# Designing an antibody against a Pseudomonadaceae AMP-binding enzyme

The site on this AMP-binding enzyme from Pseudomonadaceae poses a problem of mixed chemistry. Its strands present aliphatic side chains, a helical stretch presents histidine, tyrosine and methionine, and its loops carry charges of both signs. A binder has to cover the nonpolar surface while compensating any polar groups that it takes away from water.

Target sequence: MRRIDGVQDAAVRLQGEGDEACLVGYVETRAEGAPGRVQIRRALHLSLPHYMIPSRIVLLESLPKTPSGKIDRKRLPEPA

Starting antibody Fv: VH: EVQLQQSGAELVRPGALVKLSCKASGFTSTYYDMHWVKQRPEQGLELIGWIYDPLDITIYDPKFQDKASITADTSSNTAYLQLSSLTSEDTAVYYCARVGRHYIKYWGQGTTLTVSS VL: DIKMTQSPSSMSASLGESVTITCKASRDISKYLSWYQQKPWKSPKTLIYYTDRLEDGVPSRFSGSGSGQDYSLTISSLESDDTATYYCLQLYSPSPTFGSGTKLELK

Predicted starting complex, target first:
């Protein structure tokens, strides 16, 4: 994911339970000239099998971080 | 030639912790994934989970959420499966496996874990 | 979790016959299904991916079909080397699941 132009950082979280569980990708992009959700998913389809590709992409200006500078997955927003 | 080389057989006591390894070699892909599969004696295959290091994500089947920990060291092309609080139910052969293009294609030779008191 | 119901659990057949193994998913998996062959004491080997695409080096007497929830593997012109256990695997959900396996023995 970081190999896509305009993507600064990314994280993925499993959301939901049972048969409804899906992957949600959170992508840090620059506001201007950044790829959209469709472009990001298309790029992932070139190199990843379907089940590893997030079904939802949330674009963020910045990813939440812990005090140590690691991505704070607990503070990732719920997808709309 | 593409190979997945797994660590040797383990004989451990109940309640112990074990860490199994799987080293990948000969791959030209820049993507790093690894899947771990459990097979108890005379039983079927169960996916434990998978890791994809470029996205920093690890997914576990719910049955293994509190049993297994999957990690990777991309600098050595090695993935690890750690199993905790071992019981006789953990006696099995454990395989690592990696995707080719869009499906799980490459398999390690398997590591036999025996949990015996 | 998506449940994969594989049948039959075991079967016997003669050289040269054709056999069909089925897998039913608990939901539509949009053809994201693979078939694996495993011989005793060996690692699984990929036969077919994406329902009907044959892995390189796999004989054309192996074929797959299906859609939605219902999938099958057909082995025509059985040879003694086909004695093995066969598994389906759904690769649709983030937590892929195997079928329970079908043990094939030649008479």
């Amino acid at each position: 994911m970081r190999r896509i132009d305009g993507v600064q950082d990314a994280a993925v979280r499993l959301q939901g339970e049972g048969d409804e569980a899906c992957l949600v990708g959170y992508v840090e992009t620059r506001a201007e000239g950044a790829p959209g959700r469709v472009q990001i998913r298309r790029a992932l389809h070139l190199s990843l099998p379907h089940y590893m590709i997030p079904s939802r992409i949330v674009l963020l200006e910045s990813l939440p971080k812990t005090p140590s500078g690691k991505i704070d997955r607990k503070r990732l927003p719920e997808p709309a | 030639e593409v190979q997945l080389q797994q660590s040797g057989a383990e004989l451990v006591r109940p309640g112990a912790l074990v860490k199994l390894s799987c080293k990948a070699s000969g791959f030209t892909s820049t993507y790093y994934d690894m899947h771990w599969v459990k097979q108890r004696p005379e039983q079927g295959l169960e996916l434990i989970g998978w890791i994809y290091d470029p996205l920093d994500i690890t997914i576990y089947d719910p049955k293994f959420q509190d049993k297994a920990s999957i990690t990777a060291d991309t600098s050595s092309n090695t993935a690890y499966l750690q199993l905790s609080s071992l019981t006789s139910e953990d006696t099995a052969v454990y395989y690592c496996a990696r995707v080719g293009r869009h499906y799980i294609k490459y398999w390690g030779q398997g590591t036999t874990l025996t949990v015996s008191s | 979790d998506i449940k994969m119901t594989q049948s039959p659990s075991s079967m016997s057949a003669s050289l040269g016959e054709s056999v069909t193994i089925t897998c039913k998913a608990s939901r539509d998996i949009s053809k994201y299904l693979s078939w694996y062959q495993q011989k005793p004491w060996k690692s699984p080997k990929t036969l077919i991916y994406y329902t009907d695409r044959l892995e390189d080096g796999v004989p054309s007497r192996f074929s797959g079909s299906g859609s939605g929830q219902d999938y099958s593997l057909t082995i025509s012109s059985l040879e003694s080397d086909d004695t093995a256990t066969y598994y389906c695997l759904q690769l649709y959900s983030p937590s892929p699941t195997f079928g329970s396996g079908t043990k094939l023995e030649l008479k």

Residues are numbered sequentially along each chain, not by an antibody scheme. All structures and binding outcomes here are computed rather than measured.

At the start, target Y51 lies among heavy-chain H35 and W50 and light-chain L91 and P96, while CDR-H2 reaches across target V12, L14 and L23. Each candidate is made from the best design so far, the incumbent, and compared with it.

## The loops around the target's helical stretch

The first candidate combines heavy-chain D53->S and Y103->R. Against the target, the pair makes for a far worse predicted binder. Neither original residue has a steady target contact, and the altered antibody cannot be placed with confidence. These side chains may support the shapes of CDR-H2 and CDR-H3, but the contacts do not explain the loss or say which change causes it.

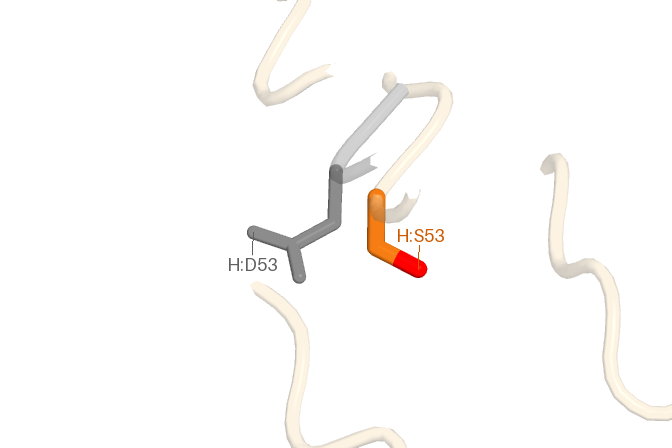
Heavy-chain D53->S, with no target residue near enough to draw; close-ups show the old side chain in gray, the new one in orange and target residues in blue. Throughout, dashed lines are the polar contacts of just the one model drawn; only those that persist from model to model count as bonds in the text.

If light-chain S93->W is applied, predicted binding goes down sharply. The serine, in CDR-L3, only grazes target Y51, and with tryptophan no reliable binding arrangement emerges. A plausible reading is that there is too little room here for an indole ring.

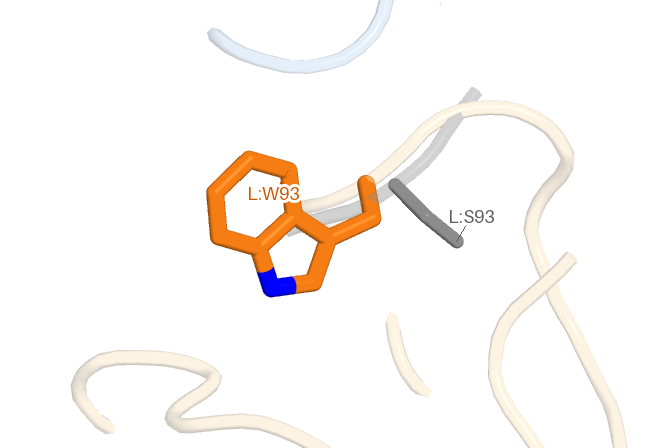
Light-chain S93->W, with no target residue close enough to show.

Heavy-chain V99->D together with light-chain Y92->L is expected to lower affinity. The CDR-H3 valine brushes target P49, Y51 and M52, whereas aspartate rests against P49 alone. Light-chain position 92 stays at the margin of target H50 and Y51. A carboxylate in such nonpolar surroundings may pay for losing water, although the loss of the light-chain ring could also contribute.

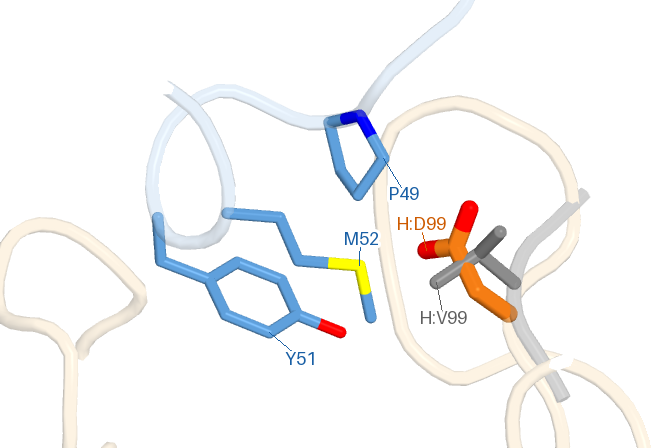
Heavy-chain V99->D beside target P49, Y51 and M52.

## Heavy-chain contacts with target R73 and Y51

Against the target, heavy-chain D56->N makes for an essentially unchanged binder in the prediction, and the starting design remains the incumbent. The CDR-H2 aspartate forms both a salt bridge and a backbone hydrogen bond with target R73. Asparagine keeps only the backbone bond, and heavy-chain D33 loses its packing on target M52. The salt bridge seems to add little, as is common when water competes for an ion pair.

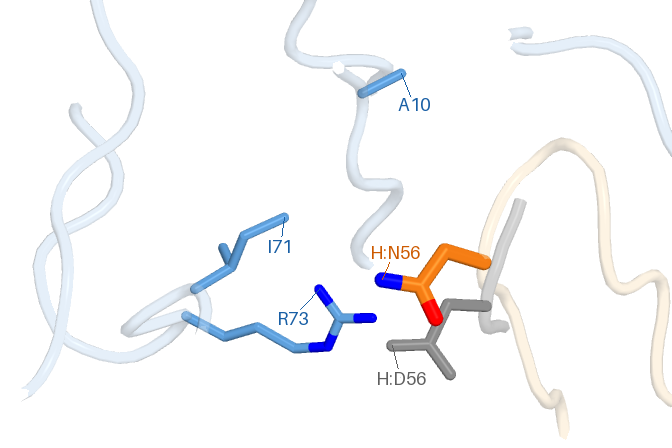
Heavy-chain D56->N with target A10, I71 and R73.

If heavy-chain H35->I is applied, computed binding falls steeply. This CDR-H1 histidine both packs against target Y51 and hydrogen bonds to it, while the isoleucine version has no dependable modelled complex. Isoleucine offers neither a flat ring nor a polar group, so hydrophobicity alone appears insufficient here.

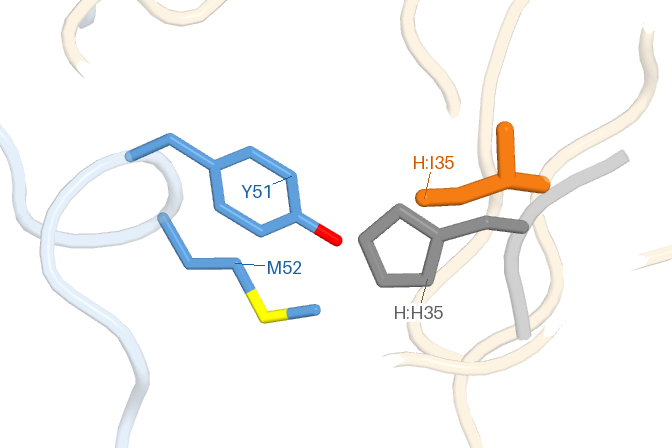
Heavy-chain H35->I with target Y51 and M52.

Heavy-chain D56->H is expected to raise affinity, and this candidate becomes the incumbent. Histidine gives up the salt bridge, keeps the backbone hydrogen bond to target R73 and lies against target I71. Next door, heavy-chain L55 gains a backbone-to-backbone hydrogen bond with target V12, and heavy-chain V99 settles onto target P49. Light-chain D1 loses its backbone bond to target G18, and light-chain P94 leaves target C22.

Since asparagine removes the charge without benefit, the gain probably comes from what the ring adds: packing surface and a closer fit of CDR-H2 along the strand.

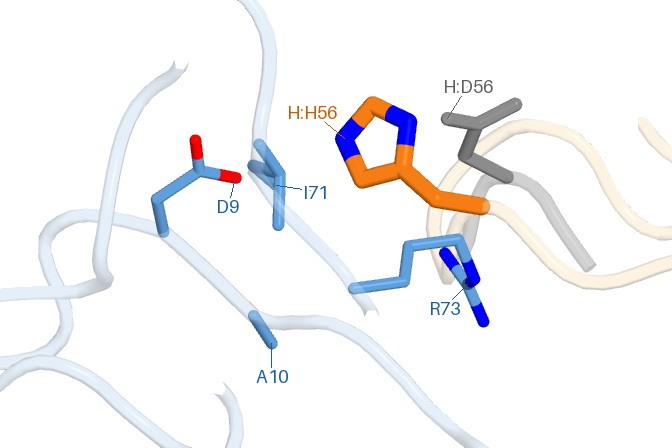
Heavy-chain D56->H among target D9, A10, I71 and R73.

## Aromatic contacts with target L48 and H50

Against the target, heavy-chain Y52->F makes for a far worse predicted binder. Both rings sit on target L48, and the only contact lost is between heavy-chain I57 and target L23. That hardly explains so large an effect. The hydroxyl may help organize CDR-H2, a reminder that a conservative change can be costly even when its direct contact survives.

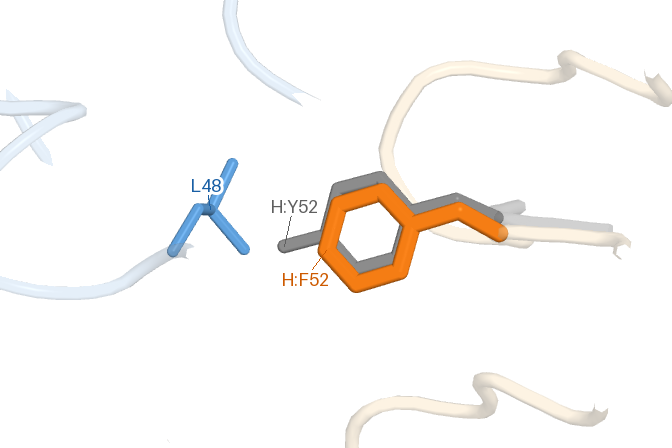
Heavy-chain Y52->F next to target L48.

If light-chain Y32->V is applied, binding is predicted to drop a long way. The CDR-L1 tyrosine lies against target H50, and the valine candidate finds no convincing placement on the target. A short, branched side chain presumably cannot replace the reach and broad face of the ring.

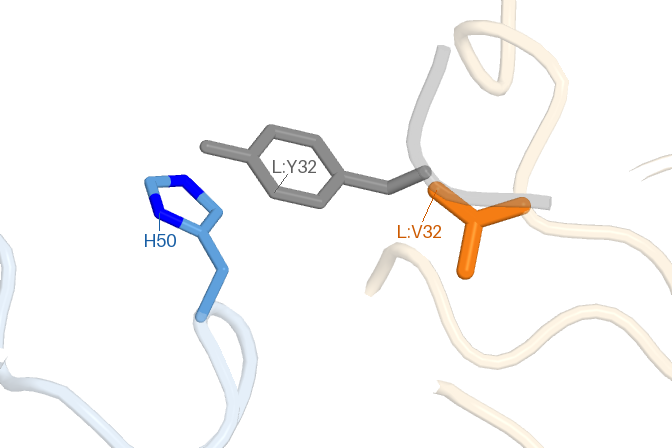
Light-chain Y32->V next to target H50.

## CDR-L3 and the heavy-chain H1 and H3 loops

Heavy-chain Y31->K combined with light-chain S95->R is expected to raise affinity, and both changes pass into the incumbent. Heavy-chain Y31 touches target S47 in the starting design, but by now it has no steady contact, and neither does lysine. In CDR-L3, serine makes no lasting contact and arginine just reaches target L14. Both changes add positive charge, but these sparse contacts do not explain the gain, and neither change can be credited alone.

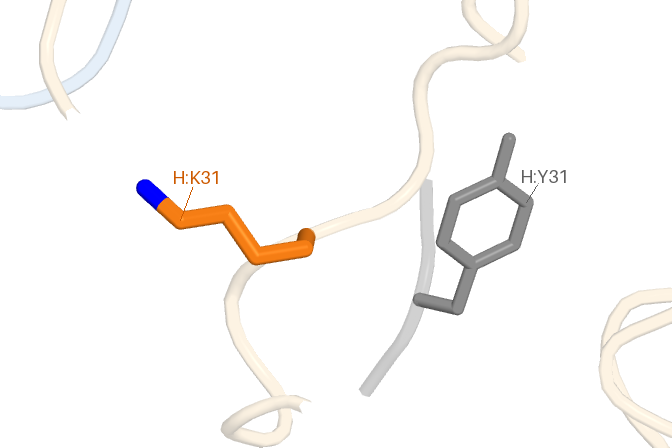
Heavy-chain Y31->K, with no target residue within drawing distance.

Against the target, light-chain P94->I makes for a worse modelled binder. Proline covers target L14 and L23, whereas isoleucine covers target A21 and L23. Light-chain Y92 gains a backbone hydrogen bond to target H50, but heavy-chain H35 loses its packing on target Y51 and heavy-chain L55 its backbone bond to target V12. The rigid proline may hold CDR-L3 in a shape that lets both chains fit at once.

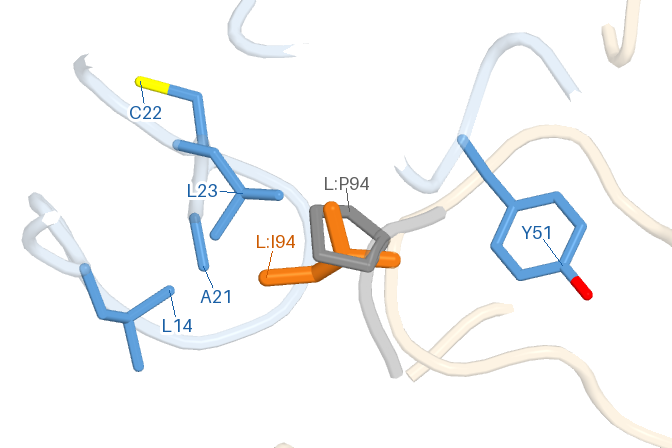
Light-chain P94->I among target L14, A21, C22, L23 and Y51.

If heavy-chain R101->T is applied, predicted binding stays about flat, and the change is not kept. The CDR-H3 arginine has no steady partner on the target. Threonine skims target L48 and P49, and light-chain R95 packs more fully on target L14. The position seems peripheral, with little need for its charge.

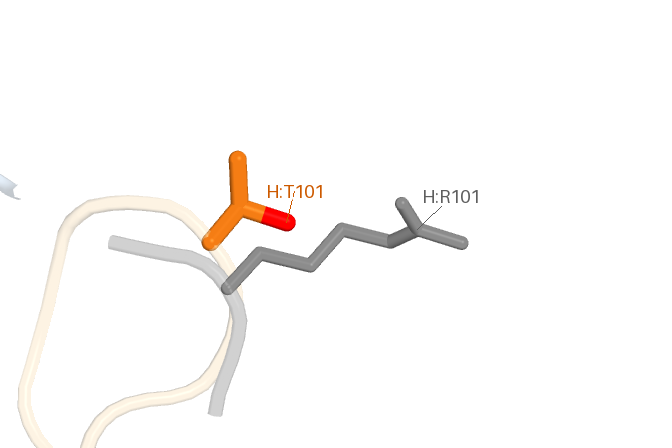
Heavy-chain R101->T, with no target residue near enough to appear.

Heavy-chain H35->L is expected to lower affinity greatly. Leucine makes only glancing contact with target Y51, giving up both the packing and the hydrogen bond of histidine. Heavy-chain W50 also loses target L23. New packing of heavy-chain V99 on target Y51 and light-chain Y92 on target H50 does not compensate. Two aliphatic replacements now fare alike, which suggests that the target tyrosine needs a polar partner here.

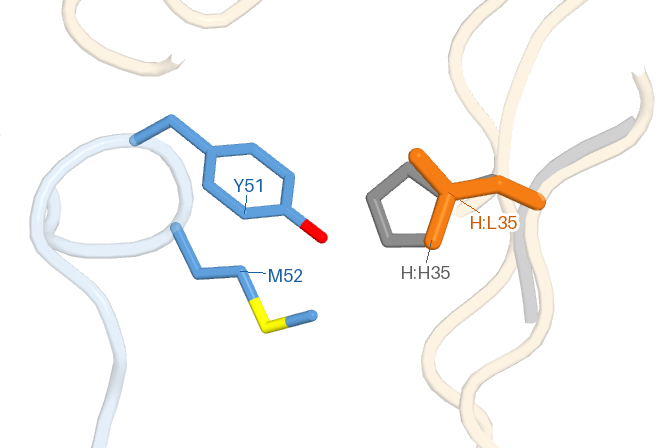
Heavy-chain H35->L with target Y51 and M52.

## CDR-H2 along the target's strands

Against the target, heavy-chain H56->D with I57->V makes for a far worse predicted binder. In the incumbent, heavy-chain H56 hydrogen bonds to target R2 and D9, packs against target A11 and I71, and keeps its backbone bond to target R73. Heavy-chain I57 rests on target V12. With both changes the antibody shifts on the target, leaving aspartate faintly touching target R42 and valine faintly touching target R42 and H45. Losing the histidine's network may release the loop, but this candidate does not separate the two changes.

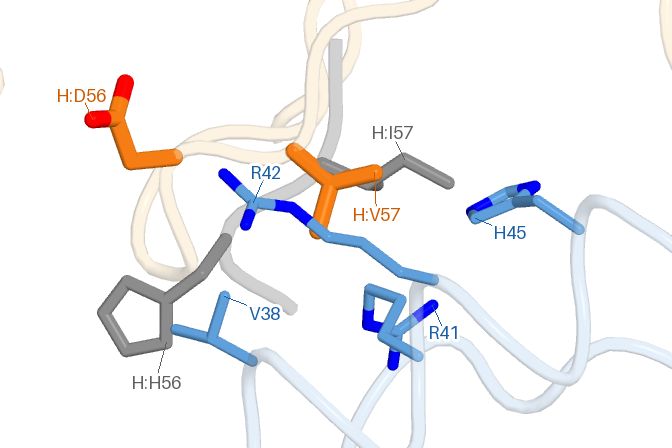
Heavy-chain H56->D and I57->V, with the old binder laid onto the new pose, near target V38, R41, R42 and H45.

If heavy-chain H56->G and I104->L are applied, computed binding goes down. Glycine retains only a slight contact with target R73 in place of the histidine's network, and heavy-chain L55 loses its backbone bond to target V12. In CDR-H3, isoleucine and leucine both merely graze target Y51. The contacts therefore point toward the missing histidine, though they cannot exclude an effect of leucine.

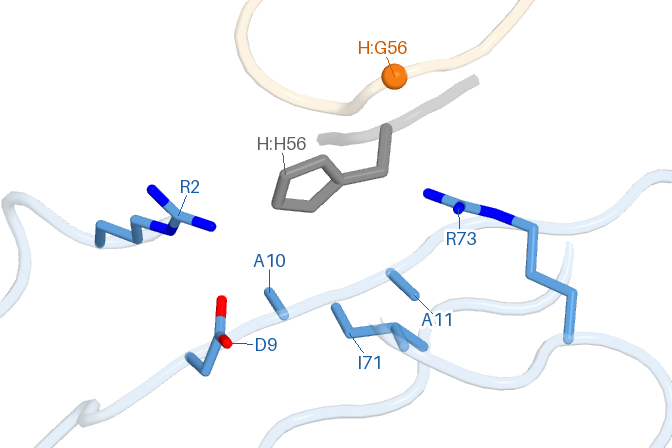
Heavy-chain H56->G with target R2, D9, A10, A11, I71 and R73.

Heavy-chain D33->G with H56->D is expected to lower affinity. In CDR-H1, glycine keeps little of the aspartate's packing on target M52. At heavy-chain position 56, aspartate restores the salt bridge and retains the backbone bond to target R73, but lacks the histidine's other contacts. The bond between heavy-chain L55 and target V12 again disappears. Either change may contribute, and the result fits the earlier preference for histidine.

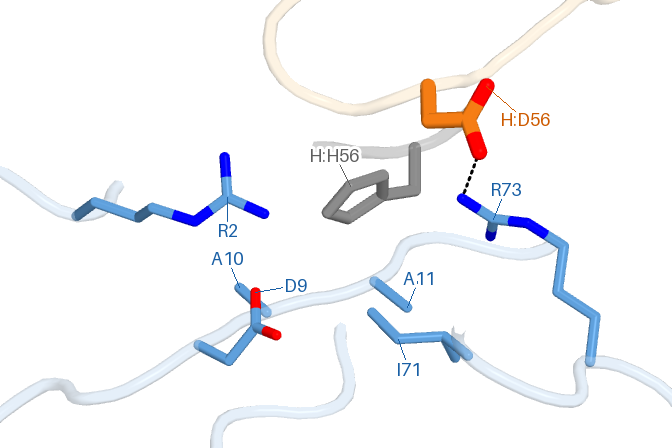
Heavy-chain H56->D with target R2, D9, A10, A11, I71 and R73.

Against the target, heavy-chain I57->V alone makes for a better predicted binder, which becomes the incumbent. Valine keeps the contact with target V12 despite having one carbon fewer. Heavy-chain I59 now packs against target L23, and light-chain R95 against target L14, so the smaller side chain may let the surfaces settle together. The earlier loss with heavy-chain H56->D and I57->V thus probably reflects the aspartate or the combination: a useful change can be hidden by its partner.

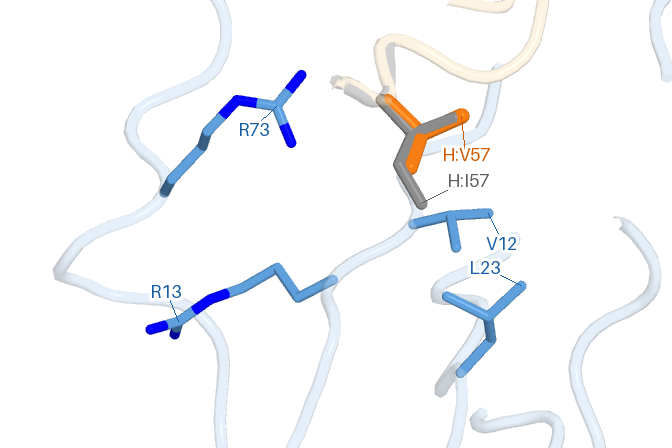
Heavy-chain I57->V with target V12, R13, L23 and R73.

## The light-chain edge beside target H50

If light-chain Y92->K is applied, predicted binding stays roughly level, and the incumbent is retained. Tyrosine and lysine both only brush target H50 and Y51, which may explain the tolerance. Heavy-chain H35 loses its packing on target Y51, and heavy-chain L55 its packing on target M1, at no evident cost. This hints that the hydrogen bond of heavy-chain H35 matters more than its packing.

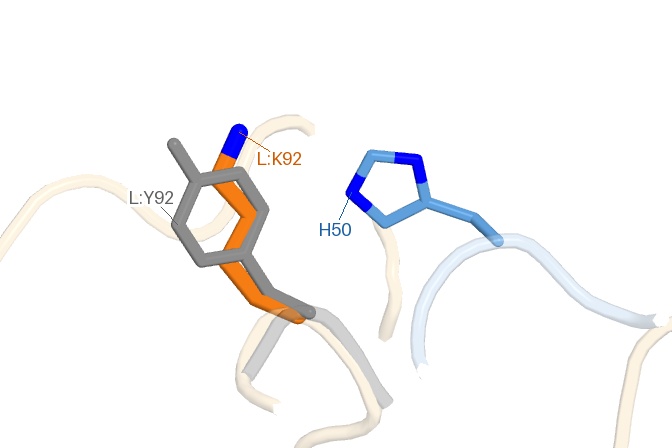
Light-chain Y92->K beside target H50.

## The interface as a whole

The best design carries heavy-chain Y31->K, D56->H and I57->V with light-chain S95->R. It is predicted to bind far better than the starting antibody, and its interface is modelled with confidence.

Final sequence: VH: EVQLQQSGAELVRPGALVKLSCKASGFTSTKYDMHWVKQRPEQGLELIGWIYDPLHVTIYDPKFQDKASITADTSSNTAYLQLSSLTSEDTAVYYCARVGRHYIKYWGQGTTLTVSS VL: DIKMTQSPSSMSASLGESVTITCKASRDISKYLSWYQQKPWKSPKTLIYYTDRLEDGVPSRFSGSGSGQDYSLTISSLESDDTATYYCLQLYSPRPTFGSGTKLELK

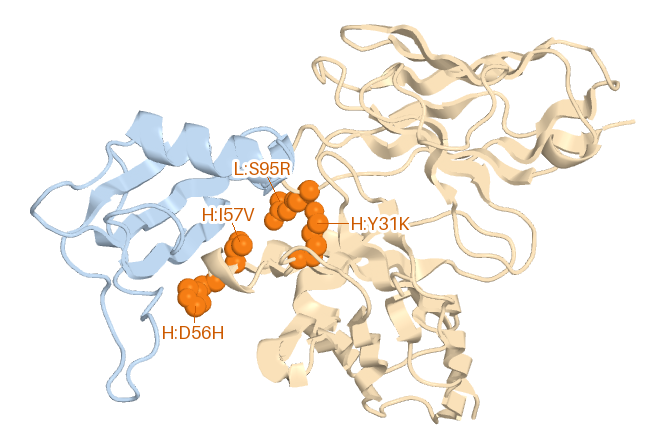
The whole final complex, with the target in pale blue, the binder in pale orange and side chains that differ from the start as orange spheres.

Around the target's helical stretch, the predictions favor rings with their polar groups intact. Heavy-chain H35 supplies a hydrogen bond to target Y51, while heavy-chain W50 and light-chain L91 and P96 pack around that tyrosine. Light-chain Y32 covers target H50, and heavy-chain Y52 covers target L48 and M52.

Along the strands, they favor closely fitted nonpolar side chains: heavy-chain L55 and V57 on target V12, and heavy-chain I59 and light-chain P94 on target L14 and L23. At heavy-chain position 56 they prefer histidine, which combines packing on target A11 and I71 with a hydrogen bond to target D9 and a backbone bond to target R73. Heavy-chain K31 and light-chain R95 are supported only as a pair.

The predictions leave some freedom at heavy-chain position 101 and light-chain position 92. They argue against aliphatic replacements for heavy-chain H35 or light-chain Y32, removing the hydroxyl of heavy-chain Y52, placing tryptophan at light-chain position 93, exchanging light-chain P94 for isoleucine, and trading the varied contacts of heavy-chain H56 for a salt bridge.